# Shaping a minibinder against an FGGY family carbohydrate kinase

The binder covers a patch of short helices and loops on an FGGY family carbohydrate kinase from Escherichia coli. This target surface mixes aliphatic and aromatic side chains with charged ones. Every structure and binding effect described here comes from computation, not from measurement.

Target sequence: MHNGYFLGVDVGSASVRAGVYSASGHRLAFATAPVSQFRPGGERVEQSSAEIWQQVCKTVKEATALAGIPISAIRSLGFDATCSLVVLDEQGQGLAVSSGGSANHDIIMWMDHRATVETAQINAMKDPALRYVGGEVSVEMELPKLRWLKTHLPQTWQAAHPFSARGVFRPGKQKGDTAG

Starting binder: SIDNLKIEELDLFLDDDDGDIYFLSIKLKDDEGNLKASYEIDDKGVSAYYPEVSKEEAIEIAKTIFNRFILP

Modelled complex:
């Protein structure tokens, strides 16, 4: 008996999708759930890590139920997410990424353009270390957003857990191409 | 050689008081996309995968990025 199942989770900008796959790669079940985007003004676009986690749990539960398998039958998990900046404290609780904002709005999305000034500042330095990021930064990269956060939200910066700085979200991990 | 490295991933966390590393996770690739270093360094030790770039050099790159572009 070589029954094993794979679970694939994709956290996109507008939805979470979960699929259960047979060992041969056939998709046995698929579930999706929406993800909110919050626009508090200007070019800011934010998400909630708590909501994304709920939607991951919901879609995984739905997909495994539709496939008729227990979670214990999952042999492997593949996880893919857009690369957005998630800001959490040492207890894993969200921190607001806008002044006066909700702690539930703890994600600066990759397409968020708030760090335009910081992008220009970094590029204007013409520092040789820019070679490590392709010669220049773009506003959609994490680096200008980190600089923005330190400058504009120093209390949030001080409270932030060290492992949250590059936008890796566990277990609702978000991943994307920060160079894009 | 080393000058063509690009950061694919970087997490660096320093002690505010003395600048010691609490945690480093870094991946470095060349212009062709080949992984040249992958390090995770924390209080339990060093994990390395594809260590064509030394640990010391990877730390220096990470600190340079942080100190030049984020901290000022």
């Amino acid at each position: 008996m070589h029954n094993g199942y794979f679970l694939g989770v994709d956290v996109g900008s507008a939805s979470v999708r979960a699929g259960v796959y047979s060992a041969s790669g056939h998709r046995l079940a698929f579930a999706t759930a929406p993800v909110s985007q919050f626009r508090p003004g200007g070019e800011r676009v934010e998400q909630s890590s708590a909501e994304i986690w709920q939607q991951v749990c919901k879609t995984v539960k739905e997909a495994t139920a539709l496939a008729g398998i227990p979670i214990s039958a999952i042999r492997s998990l593949g996880f893919d997410a857009t690369c957005s900046l998630v800001v959490l404290d040492e207890q894993g609780q969200g921190l607001a990424v806008s002044s006066g904002g909700s702690a539930n709005h703890d994600i600066i999305m990759w397409m968020d353009h708030r760090a335009t000034v910081e992008t220009a500042q970094i590029n204007a330095m013409k520092d040789p270390a820019l070679r490590y990021v392709g010669g220049e930064v773009s506003v959609e990269m994490e680096l200008p957003k980190l600089r923005w956060l330190k400058t504009h939200l120093p209390q949030t910066w001080q409270a932030a857990h060290p492992f949250s700085a590059r936008g890796v979200f566990r277990p609702g991990k978000q991943k994307g191409d920060t160079a894009g | 050689s080393i000058d063509n490295l690009k950061i694919e991933e970087l997490d660096l966390f320093l002690d505010d008081d003395d600048g010691d590393i609490y945690f480093l996770s870094i991946k470095l690739k060349d212009d062709e996309g080949n992984l040249k270093a992958s390090y995770e360094i924390d209080d339990k030790g060093v994990s390395a995968y594809y260590p064509e770039v030394s640990k010391e050099e990877a730390i220096e790159i990470a600190k340079t990025i942080f100190n030049r572009f984020i901290l000022p």

The binder has 72 residues, so all higher numbers belong to the target. At the start, the binder's helix lays Ile65, Phe69 and Ile70 across a hydrophobic patch around target Leu143, while its first strand forms a backbone hydrogen bond from Ile7 to target Tyr132. Each variant is made from, and compared with, the best design so far.

## The chain ends and the first strand

Binder Ile2 has no lasting target contact, Ile70 rests against Leu143, Leu146 and Trp157, and Pro72 grazes Arg147 and Lys150. Does predicted binding survive Ile2Thr+Ile70Val+Pro72Asn intact?

Yes, and it improves, so all three changes are carried forward. Thr2 hydrogen-bonds to Arg131 and Tyr132 and leans on the latter, Val70 keeps the same hydrophobic partners, and Asn72 makes a backbone hydrogen bond to Arg147. Binder Leu71 loses its backbone bond to Lys150. The new polar contacts may outweigh that loss, though no single change can be credited.

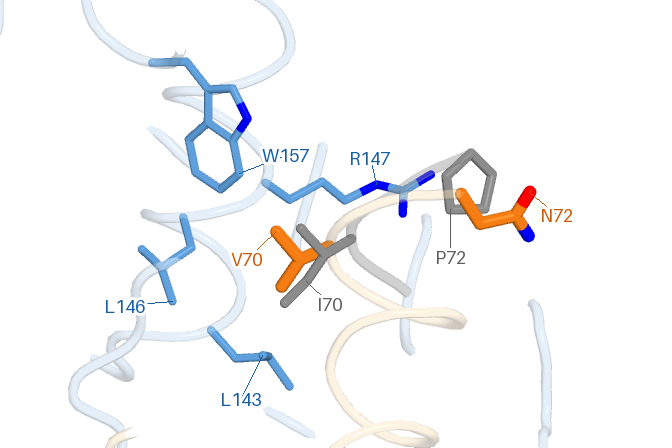
Ile70Val and Pro72Asn, with old side chains in gray, new ones in orange, and target Leu143, Leu146, Arg147 and Trp157 in blue. Only one of the repeated predictions is pictured each time, with dashes for its possible hydrogen bonds; the text follows the consensus of the predictions, so the two can differ.

On the binder's first strand, Asp11 forms a salt bridge with Arg170. Does the Asp11Gln variant enhance modelled binding to the target?

No, it is essentially unaltered, and the change is not kept. Gln11 gives up the salt bridge and lies against Val168, suggesting that the charge pair is dispensable or that the new contact offsets it.

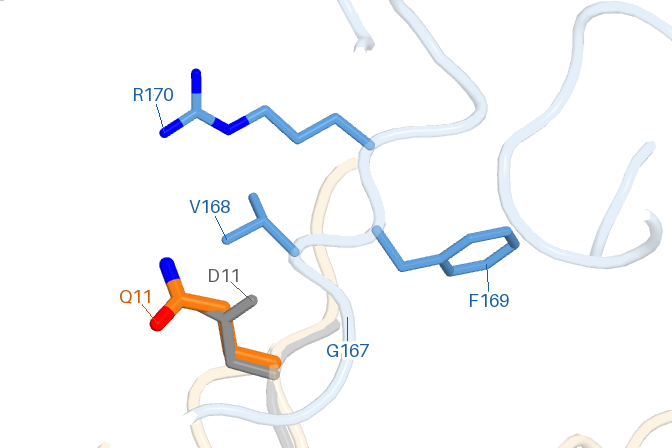
Asp11Gln beside target Gly167, Val168, Phe169 and Arg170.

Binder loop residue Asp16 contacts Phe163, Val70 sits among Leu143, Leu146 and Trp157, and Asn72 bonds to Arg147. Does Asp16Pro+Val70Lys+Asn72Gln make this a better binder?

No, it is predicted to be a far worse one, and it cannot be placed reliably on the target. Putting a charged lysine into a hydrophobic patch is a likely cause, although proline may also distort the loop.

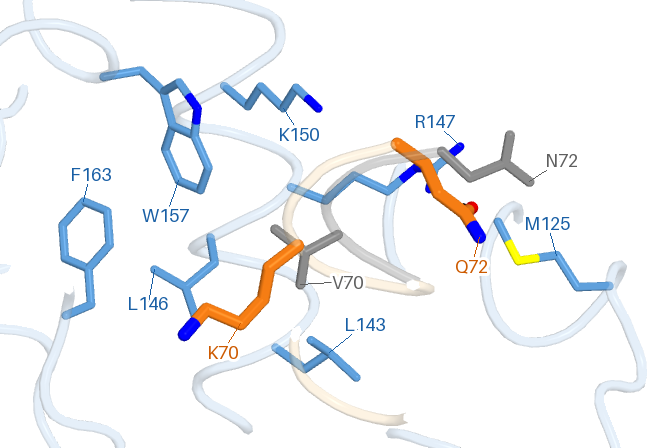
Val70Lys and Asn72Gln with target Leu143, Leu146, Arg147, Lys150 and Trp157.

## The binder's sheet and helix

Binder Asp20 lies in a loop, Phe23 on the second strand and Ser47 on the fourth, none in sustained contact with the target. True or false: relative to the best design so far, Asp20Lys+Phe23Tyr+Ser47Lys would favor binding.

False; predicted binding is about the same, and the variant is set aside. The new residues also stay out of the interface, which probably explains why the added positive charge matters so little.

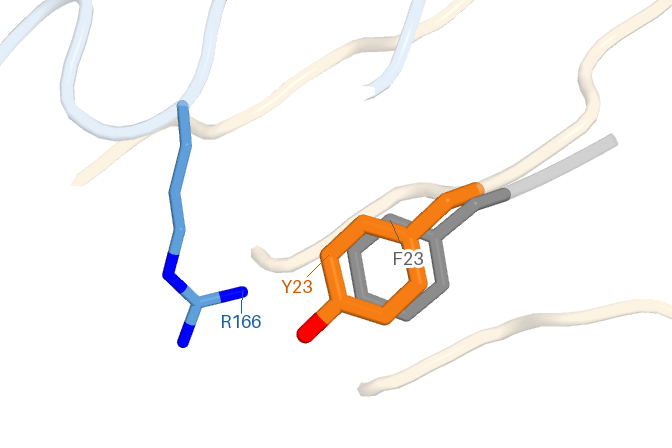
Phe23Tyr shown with target Arg166.

Binder Glu8 brushes the target stretch from Phe169 to Gly172. On the helix, Ile61 meets Tyr132, and Phe66 meets Arg166 and Gly167. What does Glu8Arg+Ile61Leu+Phe66Trp do to binding?

It weakens predicted binding. Arg8 finds no stable partner, Leu61 stays on Tyr132, and Trp66 reaches Trp157. The binder shifts, losing the Thr2 bond to Arg131 and the contacts of Leu5 with Tyr132 and Leu10 with Phe169. The bulky indole may push it out of position, but either other change could contribute.

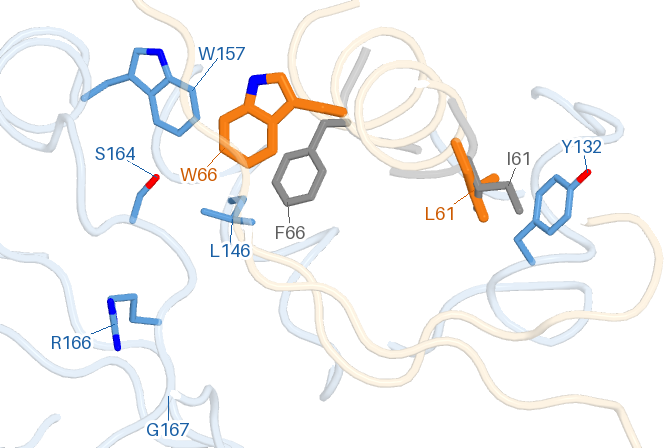
Phe66Trp and Ile61Leu with target Tyr132, Leu146, Trp157, Arg166 and Gly167.

## Around target Tyr132

Besides its backbone bond to Tyr132, binder Ile7 nestles against that residue, Phe169 and Pro171. Leu14 skims Ser164, and Ile61 also contacts Tyr132. Does modelled binding survive Ile7Phe+Leu14Ser+Ile61Gly intact?

No, it weakens sharply, and no dependable bound arrangement emerges. Glycine removes a side chain from Tyr132 and tends to destabilize helices, while phenylalanine may crowd the space that isoleucine fills.

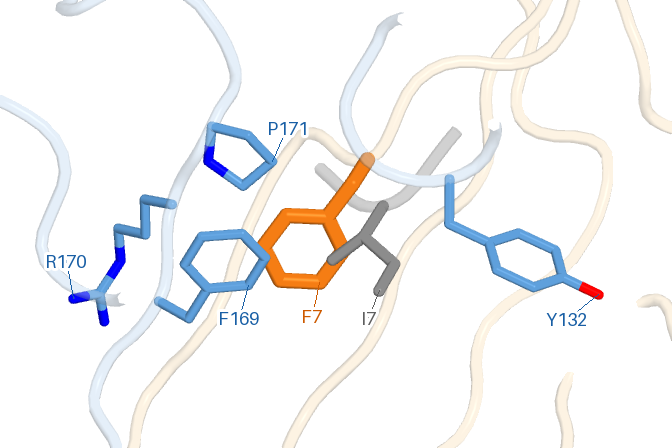
Ile7Phe, with the variant laid onto the earlier design's pose, near target Tyr132, Phe169, Arg170 and Pro171.

Binder Ile7 and Leu14 have those same contacts, and Thr64 on the helix is just within reach of Ala129. Does the Ile7Met+Leu14Phe+Thr64Lys variant enhance binding?

No, it greatly reduces predicted binding and leaves the binder's position uncertain. Ile61 is retained this time, so suspicion falls on losing the β-branched, strand-favoring Ile7. However, both variants also alter Leu14, and Lys64 may play a part.

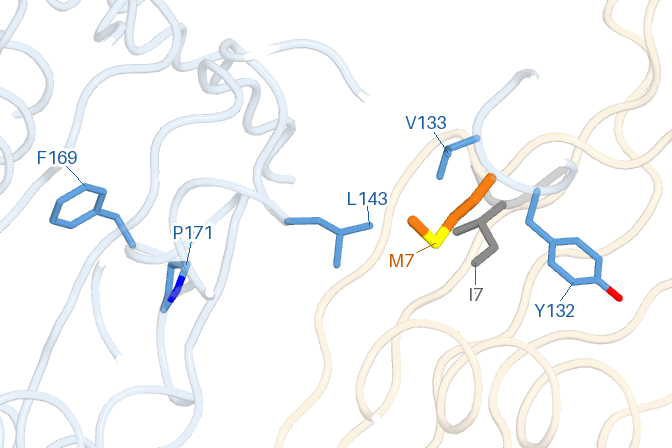
Ile7Met among target Tyr132, Val133, Leu143, Phe169 and Pro171.

Binder Thr2 bonds to Arg131 and Tyr132, Ile65 fits against Ala129, Tyr132 and Leu143, and Val70 contacts Leu143, Leu146 and Trp157. Does Thr2Leu+Ile65Leu+Val70Ile make this a better binder?

No, a far worse one is predicted, with no trustworthy placement. Ile70 merely restores the starting residue, so the other changes are likelier causes. Leu2 lacks a hydrogen-bonding hydroxyl, and Leu65 branches at a different carbon, which could spoil a close fit.

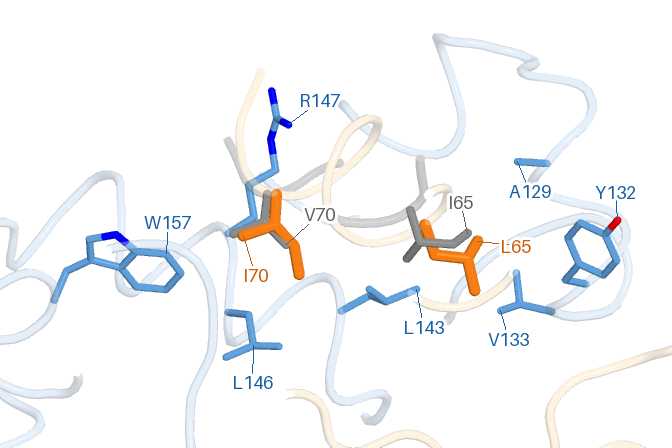
Val70Ile and Ile65Leu with target Ala129, Tyr132, Leu143, Leu146 and Trp157.

## The strand edge and the helix tip

Binder Asp11 pairs with Arg170, Leu14 lightly touches Ser164, and Arg68 forms a salt bridge with Asp127. True or false: relative to the best design so far, Asp11Tyr+Leu14Ala+Arg68Asn would favor binding.

False; computed binding is largely unaffected, and nothing is carried forward. Tyr11 contacts Val168 and makes a backbone-to-backbone bond with Gly167, Ala14 grazes His161 and Arg166, and Asn68 hydrogen-bonds to Asp127. Neither salt bridge seems essential when other polar contacts replace it.

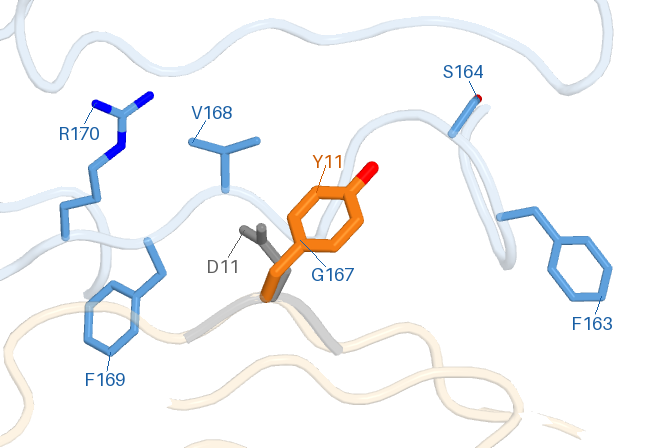
Asp11Tyr near target Gly167, Val168, Phe169 and Arg170.

Binder Phe69 is surrounded by Ile122, Met125, Asp127, Ala129, Leu130 and Leu143, and makes a backbone bond to Arg147. Val70 occupies the adjoining hydrophobic patch, while Asp3 only brushes Arg131. What does Asp3Trp+Phe69Met+Val70Glu do to binding?

It severely weakens predicted binding, leaving no credible complex to inspect. Flexible methionine may fill the pocket less well than a ring, and a carboxylate at position 70 would be costly to bury, much like the earlier lysine.

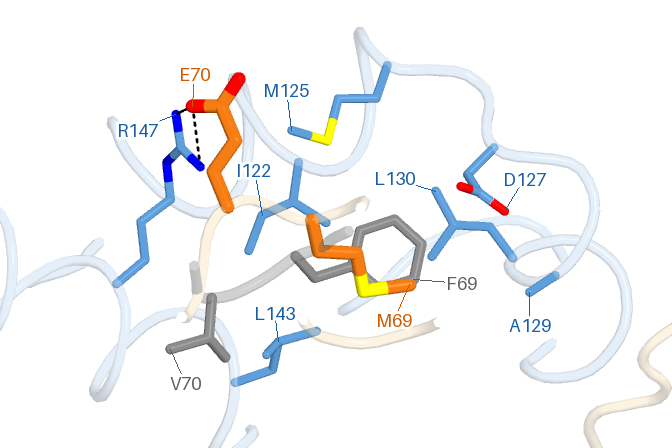
Phe69Met and Val70Glu with target Ile122, Met125, Ala129, Leu130 and Leu143.

In the best design so far, Phe13 on the first strand rests on target Arg166. Does predicted binding survive Phe13Trp intact?

Yes, intact but no better, so Phe13 stays. Trp13 also rests on Arg166, suggesting that either aromatic ring can lie along the arginine and that there is room for the larger one.

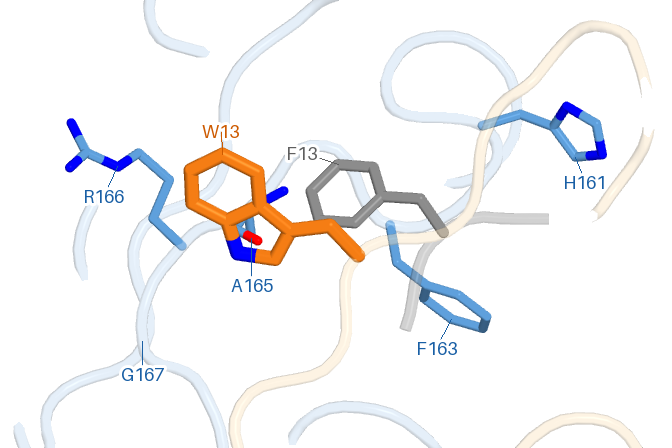
Phe13Trp beside target His161, Phe163, Ala165 and Arg166.

Binder Thr2 and Ile7 both hydrogen-bond to and lie against Tyr132, while Glu9 makes a glancing contact with Phe169. Does the Thr2Asp+Ile7Trp+Glu9Asn variant enhance binding?

No, it reduces modelled binding. Asp2 and Asn9 have no lasting partners, and Trp7 lies on Val133 without the backbone bond to Tyr132. The binder moves, separating Leu10 from Phe169 and Ile65 from Ala129. Losing both holds on Tyr132 plausibly explains the decline.

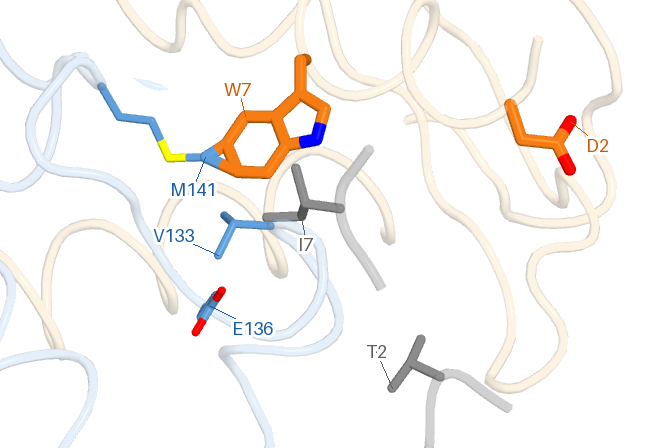
Ile7Trp and Thr2Asp, with the old binder laid onto the new pose, near target Val133, Glu136 and Met141.

Binder Phe13 contacts Arg166, Phe69 fills the pocket that includes Ile122 and Leu130, and Leu71 leans on Lys150. Does Phe13Pro+Phe69Asn+Leu71Arg make this a better binder?

No, the prediction is far worse, without a well-defined binding position. Each change could hurt: proline disrupts strands, asparagine is small and polar for a mostly hydrophobic pocket, and arginine brings positive charge toward Lys150.

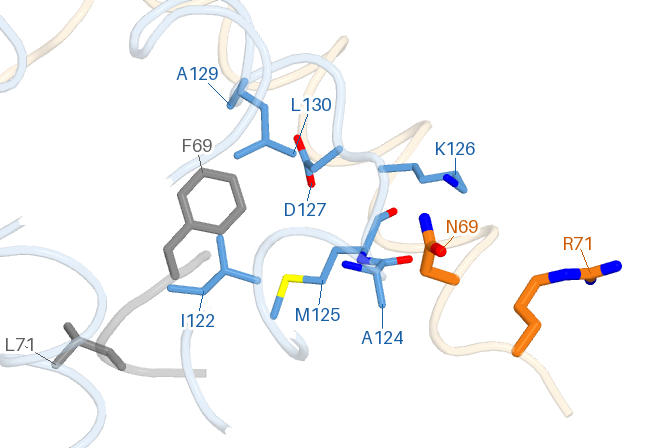
Phe69Asn and Leu71Arg, with the variant laid onto the earlier design's pose, and target Ile122, Met125, Asp127, Ala129 and Leu130.

## Between target Tyr132 and Trp157

Binder Lys6 lies against Gly134, Phe23 has no regular target partner, and Phe66 contacts Arg166 and Gly167. True or false: relative to the best design so far, Lys6Leu+Phe23Tyr+Phe66Tyr would favor binding.

True, as predicted, and this becomes the best design so far. The binder shifts: Tyr66 now meets Leu146, Leu6 skims Arg131, Tyr132 and Gly134, and Tyr23 remains outside the interface. Thr2 loses its contacts with Arg131 and Tyr132, so these appear dispensable. The helix may sit better with Tyr66, but that change is not tested alone.

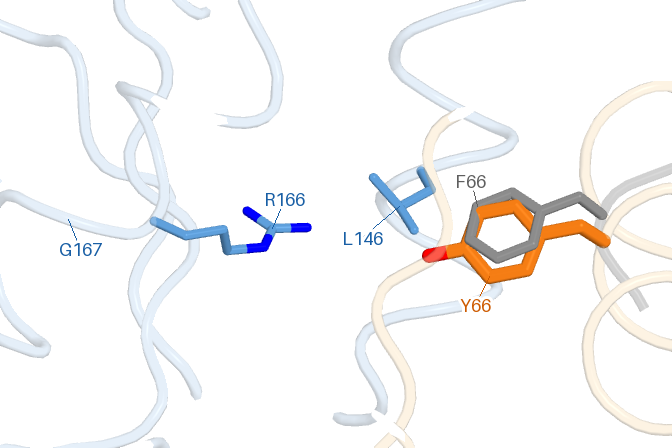
Phe66Tyr with target Leu146, Arg166 and Gly167.

In this design, binder Ile7 still holds Tyr132, loop residue Tyr49 contacts and hydrogen-bonds to Lys173, and Leu71 rests on Lys150. What does Ile7Val+Tyr49Trp+Leu71Asp do to binding?

It weakens computed binding. Val7 keeps the Tyr132 contacts, Trp49 loses Lys173, and Asp71 forms a salt bridge with Lys150. As the binder shifts, its Glu40 pairs with Arg166 and Phe69 gains Leu143, but Ile65 leaves Ala129. The new salt bridges apparently fail to repay the lost packing and hydrogen bond.

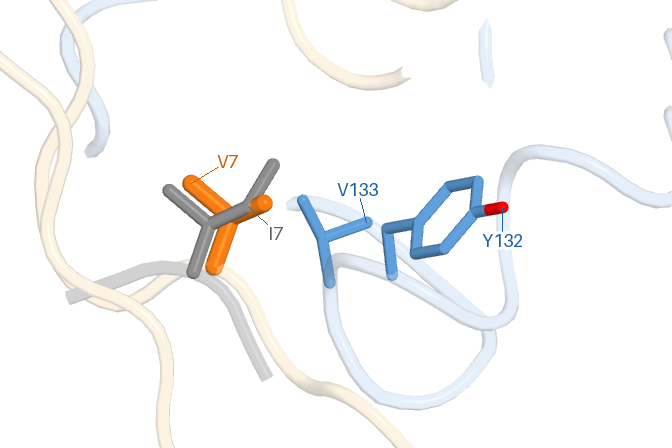
Ile7Val beside target Tyr132 and Val133.

Binder Ile7 is bonded to Tyr132, whereas Tyr22 only grazes His161, and Asn72 now just brushes Met125 and Arg147. Does predicted binding survive Ile7Trp+Tyr22Val+Asn72Trp intact?

No, it weakens greatly, and the binder has no reliable placement. Trp7 also appears in an earlier weakened variant, so excess bulk there is a reasonable suspect, though the other changes cannot be cleared.

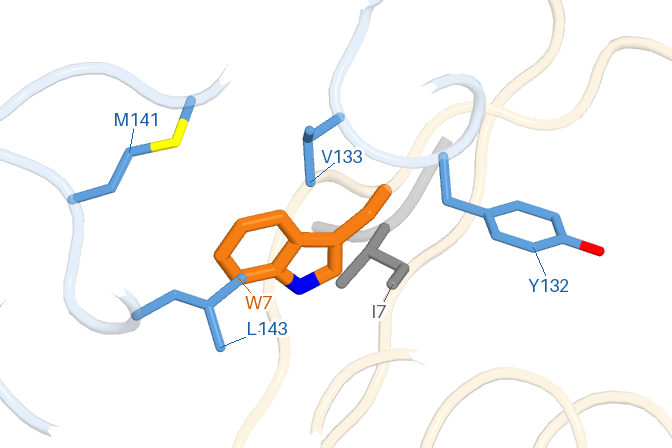
Ile7Trp with target Tyr132, Val133, Met141 and Leu143.

## The binder's loops

Binder Asp16, in the loop after the first strand, now has no persistent target contact. Does the Asp16Glu variant enhance binding?

Yes, it enhances predicted binding, and the change is carried forward. Glu16 hydrogen-bonds to target Trp157, and the binder's position adjusts. This lone change preserves charge, so the likely benefit is reach: one extra methylene could bring the carboxylate to the indole NH.

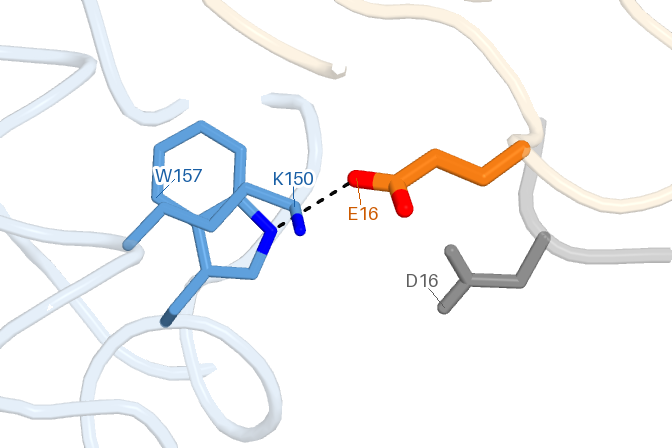
Asp16Glu, with the old binder laid onto the new pose, near target Lys150 and Trp157.

Binder Asp43 lies in another loop, also without a stable target partner. Does Asp43Glu make this a better binder?

No, it is predicted to be much the same, so Asp43 stays. The binder shifts, but Glu43 still engages nothing on the target. Extra length presumably helps only when a partner is within range.

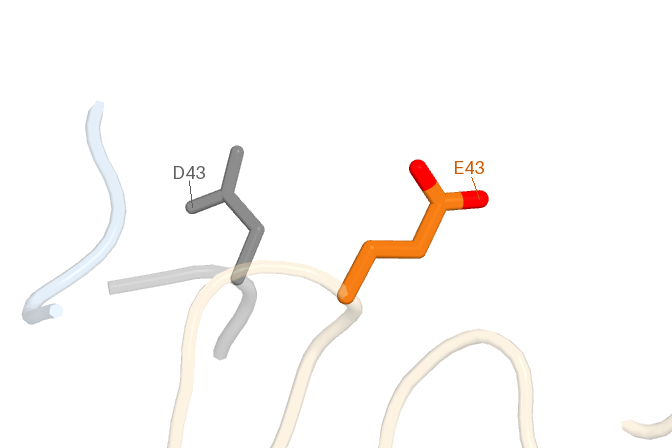
Asp43Glu, with no target residue close enough to be drawn.

## The whole interface

The best design overall carries Ile2Thr+Lys6Leu+Asp16Glu+Phe23Tyr+Phe66Tyr+Ile70Val+Pro72Asn. It is predicted to bind far better than the starting design, and its interface is modelled with confidence.

Final binder: STDNLLIEELDLFLDEDDGDIYYLSIKLKDDEGNLKASYEIDDKGVSAYYPEVSKEEAIEIAKTIYNRFVLN

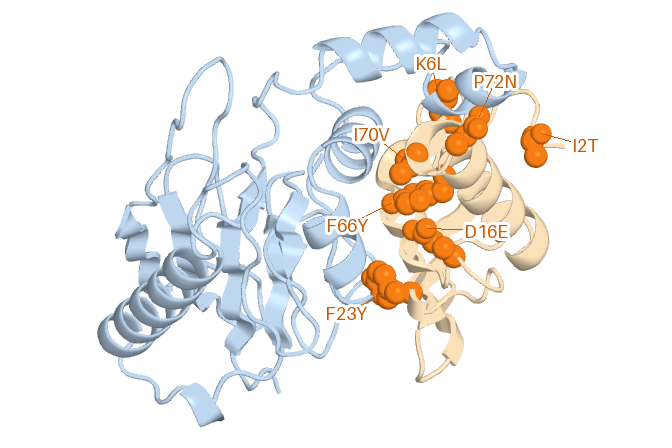
The final complex, with the target in pale blue, the binder in pale orange and side chains that differ from the start as orange spheres.

The predictions favor a binder that surrounds target Tyr132 with aliphatic side chains at positions 5, 7, 61 and 65, and bonds to its backbone from position 7. Isoleucine is the best-supported choice at 7, 61 and 65, since every variant replacing one of them fares worse, though always alongside other changes.

Along the binder's helix, they favor Phe69 in the pocket lined by Ile122, Met125 and Leu130, a compact hydrophobic residue such as valine at 70 against Leu146 and Trp157, Tyr66 on Leu146, and Leu71 on Lys150 and Trp157. At the rim, a glutamate at 16 that reaches Trp157 is the one gain traced to a single change. Binder positions 11 and 68 tolerate uncharged hydrogen-bonding replacements, and position 13 accepts a larger ring.

The predictions argue against charge at binder position 70, loss of the ring at 69, bulky side chains at 7, tryptophan at 66, and trading close packing for extra salt bridges.